Nanobody variants against a Bacteroidota nucleotidyltransferase domain

The target is a polymerase beta nucleotidyltransferase domain-containing protein from Bacteroidota, possibly a single domain of it. The site spans a helical surface, an adjoining strand and nearby loops.

Target sequence: MIHRSLQKYLPQMISLFKKHKVKNAYVFGSAVTGNFNEKSDVDFLVNLNEGLDPVDAGEHLWDLADELEELLNRKIDLLTERSLKNPFFIKELSETKVVIYG

The binder is a 125-residue nanobody (VHH) with this starting sequence: EVQLVESGGGLVQPGGSLRLSCAASGFTFSLSAMSWVRQAPGKGLEWIGRITARGKTKYNPSLKSLVTISRDNSKNTLYLQMNSLRAEDTATYYCAKEDFGYYFNHDGLRALDYWGQGTTVTVSS

A model of the two together, with the target as the first chain:
């Protein structure tokens, strides 16, 4: 489960995911491990809908990241599965990530 | 192979302006997001800003009044315009290519996979 302080933003986060052509989204890191506080970053893993032009996809991800930061009033990191390269990180992520959309 | 070659550095007086260039080759520049980064002597790396393939920019808030990033996709060239330069802007300035363009973090550095050799700017009276 994602931290309670983030749960209240779920409807608005889902609106942003739909706006930016997100297929599915996950939270990982401290927001799901219980070490989360008011200064913690929020880590998102997202996948966009298939068939998007790569330049359009990049623009959506940039705008999504900015809009999530404004919504949550926090720093965020935004990753895609396509950007994941480290097999140890991929394994850790698969064991700890929490679905929030899709 | 990816190559990034910065130029335009040199000695400039306080209050002066300078435009740096970065010539890119070995990848599809017109589809890539790009960044400028600097390192002052004895200091860590500082992200200056980034520009998307379509020309949208985002800047380090502490620097955004001093810099403008632009690109010319027809010439495979990235630019950094710097104005009102101060001694503290003395640094080596690097251009860098983002890996896939889909990894975001606030320091701007984690997504950068290829870097140029840098060009040195010295601001001194």
């Amino acid at each position: 489960m994602i931290h309670r302080s983030l749960q209240k933003y779920l409807p608005q986060m889902i609106s942003l995911f739909k706006k930016h052509k997100v297929k599915n989204a996950y939270v990982f890191g401290s927001a799901v491990t219980g070490n989360f506080n008011e200064k913690s970053d929020v880590d998102f893993l997202v996948n966009l809908n298939e068939g998007l032009d790569p330049v359009d996809a990049g623009e959506h991800l940039w705008d999504l990241a900015d809009e999530l930061e404004e919504l949550l009033n926090r720093k965020i990191d935004l990753l895609t599965e396509r950007s994941l390269k480290n097999p140890f990180f991929i394994k850790e992520l698969s064991e700890t990530k929490v679905v929030i959309y899709g | 192979e990816v190559q990034l070659v910065e130029s335009g550095g040199g000695l400039v007086q306080p209050g002066g302006s300078l435009r740096l260039s970065c010539a890119a080759s070995g990848f599809t520049f017109s589809l890539s997001a790009m960044s400028w980064v600097r390192q002052a002597p004895g200091k860590g790396l500082e992200w200056i800003g980034r520009i998307t393939a379509r020309g949208k920019t985002k800047y380090n808030p502490s620097l955004k009044s001093l810099v403008t990033i632009s690109r010319d996709n027809s010439k495979n060239t990235l630019y950094l315009q710097m104005n009102s330069l101060r001694a503290e802007d003395t640094a080596t300035y690097y251009c860098a290519k983002e890996d896939f363009g889909y990894y975001f973090n606030h320091d701007g550095l984690r997504a950068l996979d290829y870097w140029g050799q840098g060009t040195t700017v010295t601001v001194s009276s």

All structures and outcomes here are computed predictions, untested by experiment. Numbering is sequential along each chain and follows no antibody scheme. Each round is compared with the working design, the best variant up to that point.

Round 1 makes T52R in the binder's CDR2 loop. The starting design has no reliable placement on the target, so the contacts of Thr52 are unknown. Predicted affinity increases greatly, and the mutation is kept. Arg52 forms salt bridges with target Glu59, Asp63 and Asp66 and lies against Trp62. A long, positive side chain probably suits this acidic helix because it can reach the carboxylates while covering the indole ring.

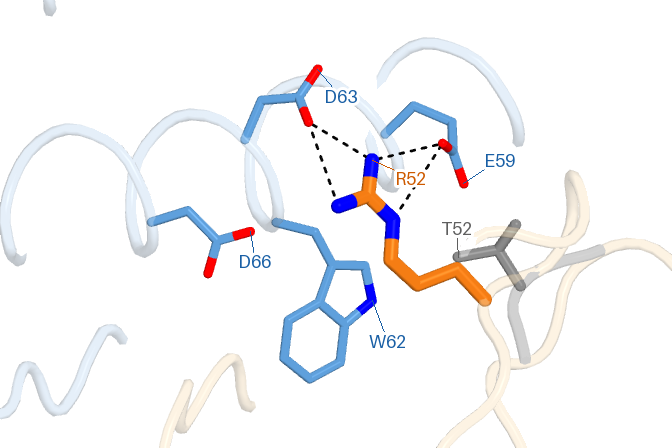
T52R beside target Glu59, Trp62, Asp63 and Asp66, with the old side chain gray, the new one orange and target residues blue. Here and below, any dashes link polar atoms that lie close in one sampled model; the text follows the consensus of the predictions, so the two can differ.

Round 2 tests F104T in CDR3, where Phe104 rests on target Asp77 and Leu79. The variant is predicted to bind worse. Thr104 hydrogen-bonds to target Asp77 and the Ile76 backbone, which apparently does not repay the lost aromatic packing in this background.

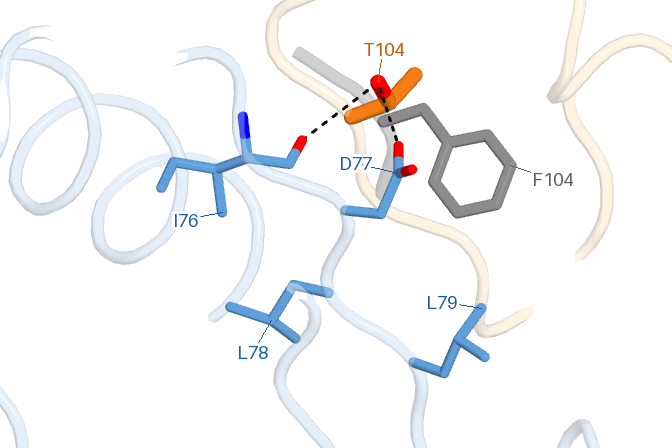
F104T beside target Ile76, Asp77 and Leu79.

In round 3, E98D shortens a CDR3 residue that only grazes target Trp62. It comes out far behind in the prediction. Asp98 packs against Trp62, but binder Gly101, Tyr103 and Asn105 lose contacts with target Ser83, Leu61 and Ala65, respectively. Position 98 may therefore influence how the whole loop sits.

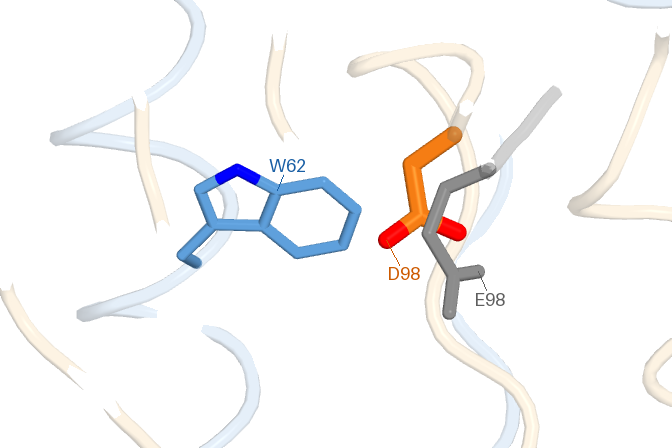
E98D beside target Trp62.

Round 4 introduces R50Y in CDR2, replacing an arginine that lies against target Trp62. The mutation is predicted to be severely damaging. No dependable binding geometry remains, so contacts cannot show whether the charge or the shape of arginine is missed.

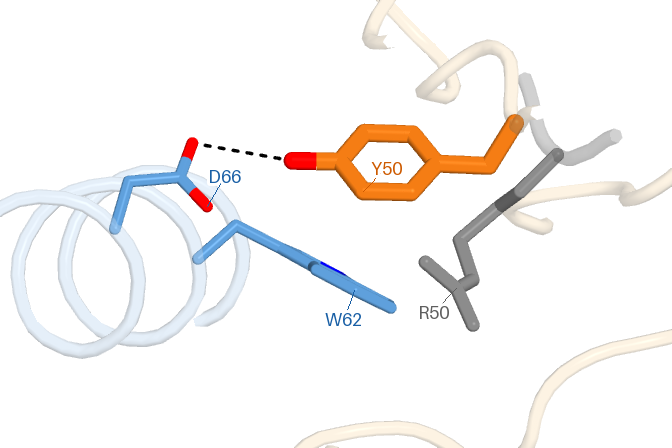
R50Y with target Trp62 and Asp66.

Round 5 combines A53K in CDR2 with E98N. Ala53 lightly touches target Val55 and Glu59, as Glu98 does Trp62. Predicted affinity decreases. Both new residues pack more fully on those partners, but binder Arg54 leaves target Val55, and CDR3 loses hydrogen bonds to target Ser83 and Ala65. Neither mutation can be blamed alone.

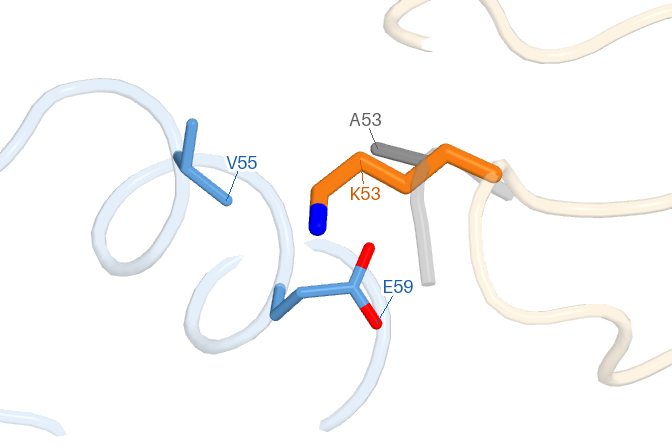
A53K beside target Val55 and Glu59.

Round 6 makes N105F in CDR3. Asn105 sits against target Ala65 and Glu69, hydrogen-bonding to Glu69 and the backbones of Ala65 and Ile76. The variant is predicted to bind much worse. Phe105 contacts target Trp62 and Ala65 without those bonds, and binder Arg52 loses its bridge to Asp66. This spot between helix and strand seems to need a small polar group.

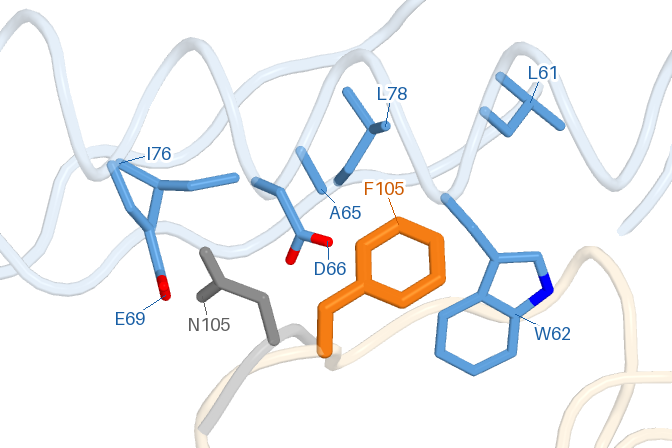
N105F among target Trp62, Ala65, Glu69 and Ile76.

In round 7, E98G removes the side chain that brushes target Trp62. It falls behind in the prediction. Gly98 makes no lasting contact, and although CDR3 gains hydrogen bonds elsewhere, it loses packing on target Leu79 and Ala65. Glycine may loosen the loop.

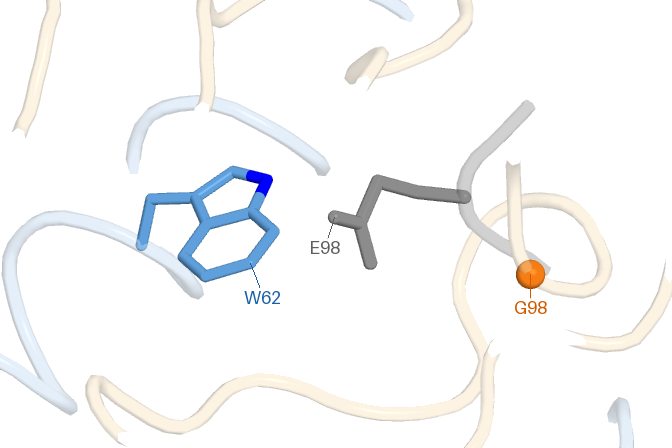
E98G beside target Trp62.

Round 8 tests F100Y, adding a hydroxyl to a CDR3 ring that leans on target Arg82. Predicted affinity is essentially unchanged, and the mutation is not kept. Tyr100 only skims target Ser83, while hydrogen bonds shift around binder Asn105 and His106. The Arg82 contact appears dispensable.

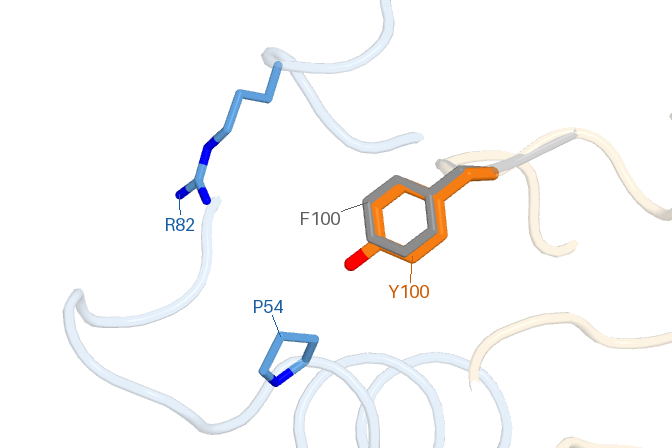
F100Y with target Pro54 and Arg82.

Round 9 pairs R52T with F104R. Arg52 engages target Glu59, Trp62, Asp63 and Asp66, and Phe104 covers target Asp77 and Leu79. Predicted affinity decreases sharply, and the binder can no longer be placed reliably. Given round 1, losing Arg52 is probably explanation enough, leaving the effect of Arg104 unknown.

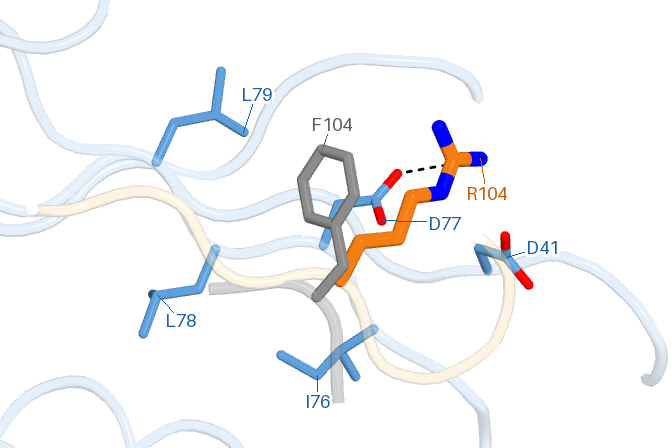
F104R with target Asp41, Asp77 and Leu79.

Round 10 makes S30T in CDR1 and Y102T in CDR3. Ser30 just reaches target Val55, while Tyr102 rests on target Leu79 and Ser83. The pair comes out far behind in the prediction. Thr30 has no stable partner, Thr102 makes only glancing contacts, and binder Tyr103 shifts from target Leu61 and Trp62 to Asp77 and Leu79. The ring at 102 may help position its neighbor, though its effect is not isolated.

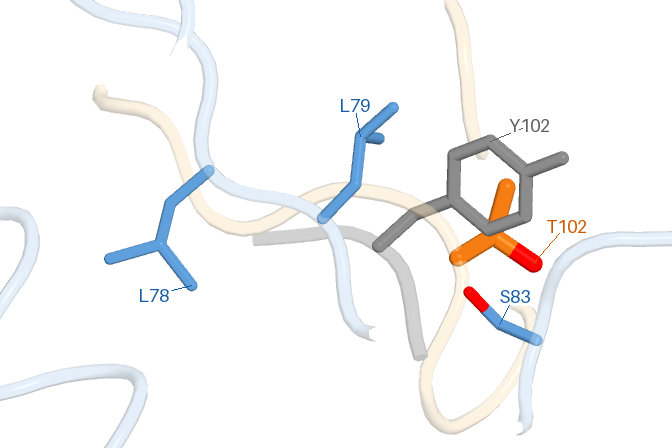
Y102T beside target Leu78, Leu79 and Ser83.

In round 11, R54K replaces a CDR2 arginine that lies along target Val55 and Glu59 and forms a salt bridge with Asp56. The mutation is predicted to be tolerated, with no gain, so Arg54 stays. Lys54 keeps the packing, and its backbone hydrogen bond to Glu59 may offset the lost bridge.

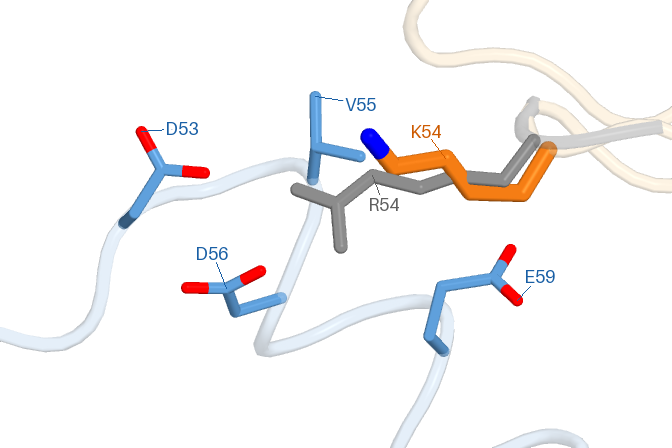
R54K beside target Val55, Asp56 and Glu59.

Round 12 combines Y103F and N105T. Tyr103 contacts target Leu61, Trp62 and Leu78, and Asn105 bonds to target Ala65, Glu69 and Ile76. The variant is predicted to bind better and becomes the working design. Phe103 retains the packing and a backbone bond to Leu78, and also reaches target Gly58 and Thr80. Thr105 still bonds to Glu69 and Ile76, adding packing and backbone pairing with the latter. A less polar ring may suit the hydrophobic patch, and threonine favors strand geometry, but their shares of the gain are unresolved.

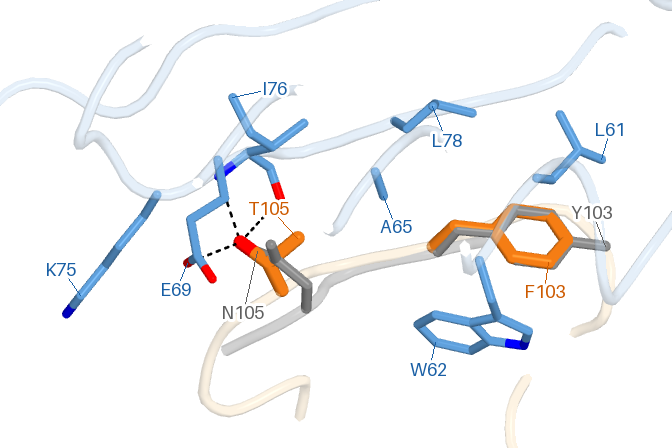
Y103F and N105T among target Leu61, Trp62, Glu69, Ile76 and Leu78.

Round 13 makes R50Y and R54E, replacing arginines that contact target Trp62 and the Val55, Asp56 and Glu59 patch, respectively. The pair is predicted to be highly damaging, leaving no trustworthy model of the complex. R50Y did this alone in round 4, so repulsion of Glu54 by the acidic helix is plausible but unproven.

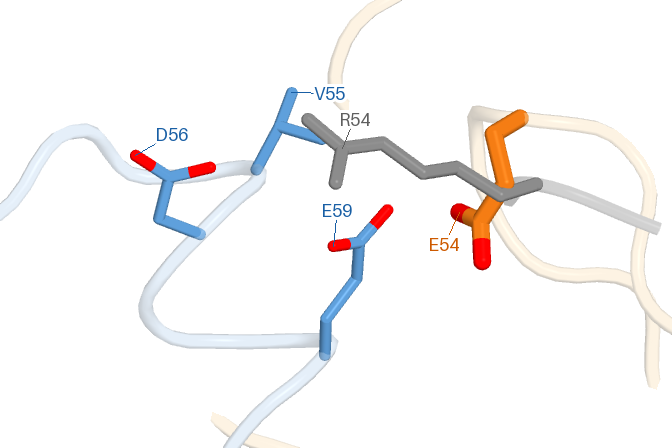
R54E with target Val55, Asp56 and Glu59.

Round 14 repeats F104T, now between binder Phe103 and Thr105, with Phe104 still on target Asp77 and Leu79. It comes out about level in the prediction and is not carried forward. Thr104 bonds as in round 2, while binder Arg54 gains a bridge to target Asp53 and binder Tyr102 a hydrogen bond to Asp77. Binder Lys58 loses its bridges to target Asp66 and Glu69. The ring's value seems to depend on its neighbors.

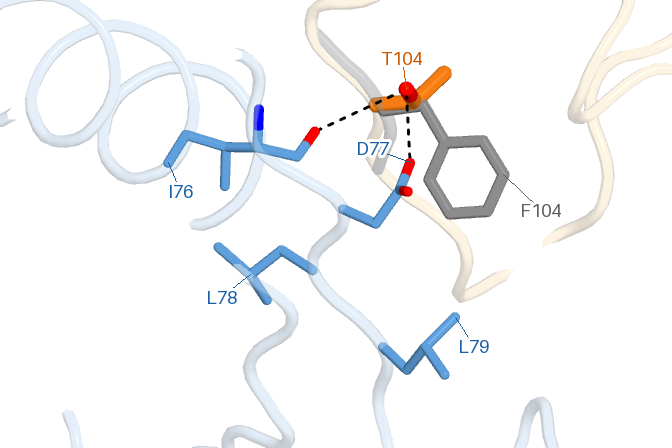
F104T with target Ile76, Asp77, Leu78 and Leu79.

In round 15, G101R alters a CDR3 glycine whose backbone pairs with that of target Thr80. Predicted affinity decreases steeply. Arg101 lies against target Ser83, the backbone bond disappears, and the neighboring binder rings lose contact with target Arg82, Ser83 and Phe89. Close approach to the strand probably leaves no room for a large side chain.

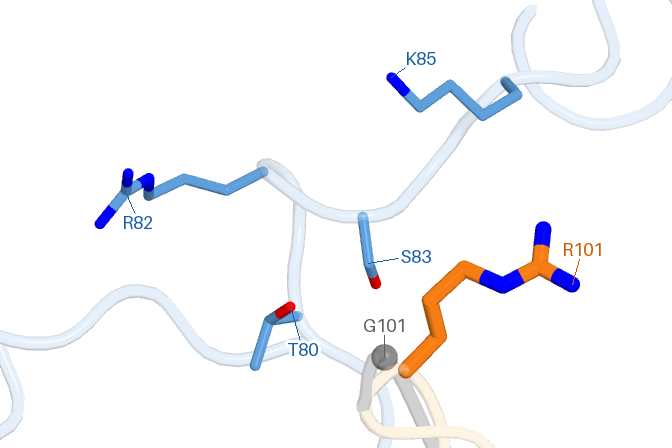
G101R beside target Thr80, Arg82 and Ser83.

Round 16 couples R52T with F104Y, replacing the arginine on the acidic helix and the ring on target Asp77 and Leu79. The variant is predicted to bind far worse. Thr52 touches target Trp62 but forms no salt bridges. Tyr104 moves to target Trp62, Ala65, Glu69, Ile76 and Leu78, while binder Phe103 loses its Leu78 packing. These new contacts apparently cannot make up for Arg52.

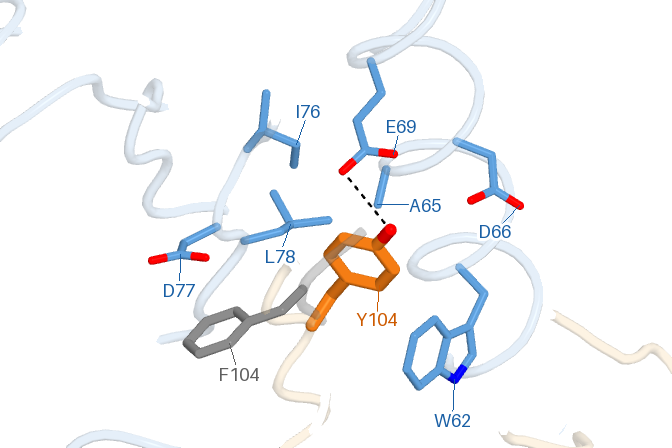
F104Y among target Trp62, Ala65, Glu69, Ile76 and Leu78.

Round 17 makes L31Y in CDR1 together with E98I. Leu31 rests on target Val55, and Glu98 grazes target Trp62. The pair is predicted to be advantageous and is kept. Tyr31 covers target Pro54 as well as Val55, Ile98 still only brushes Trp62, and binder Phe104 now lies against that tryptophan. Broader packing at 31 or a better-supported CDR3 could explain the gain, but neither mutation is tested alone.

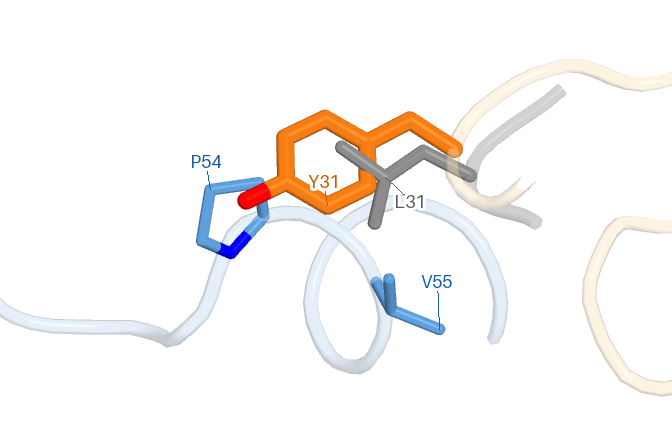
L31Y beside target Pro54 and Val55.

The round 17 variant is the best overall. It carries L31Y, T52R, E98I, Y103F and N105T, has a confidently modelled interface, and is predicted to bind far better than the start.

Final sequence: EVQLVESGGGLVQPGGSLRLSCAASGFTFSYSAMSWVRQAPGKGLEWIGRIRARGKTKYNPSLKSLVTISRDNSKNTLYLQMNSLRAEDTATYYCAKIDFGYFFTHDGLRALDYWGQGTTVTVSS

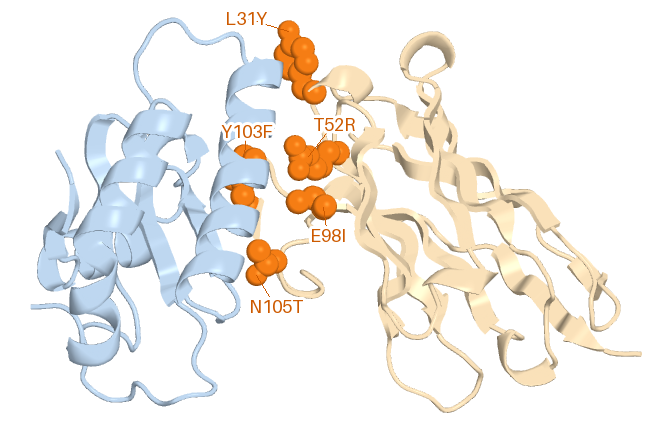
The final complex, with the target pale blue, the binder pale orange and side chains that differ from the start as orange spheres.

Against this target, the predictions favor a positively charged CDR2 facing the acidic helix. Binder Arg52 is the clearest anchor, bridging to target Glu59, Asp63 and Asp66. Binder Arg50 and Ala33 join it around target Trp62, and binder position 54 accepts arginine or lysine. They also favor a CDR3 that pairs its backbone with the target strand, using glycine at 101, aromatic rings at 102 and 103, and a small hydrogen-bonding residue at 105. Binder Tyr31 and Ile98 are favored as a pair, while position 100 tolerates tyrosine and position 104 tolerates threonine in one of the backgrounds tried. The changes to avoid in the binder are threonine at 52, tyrosine at 50, bulk at 101 or 105, and aspartate or glycine at 98, a position that seems to matter despite scarcely touching the target.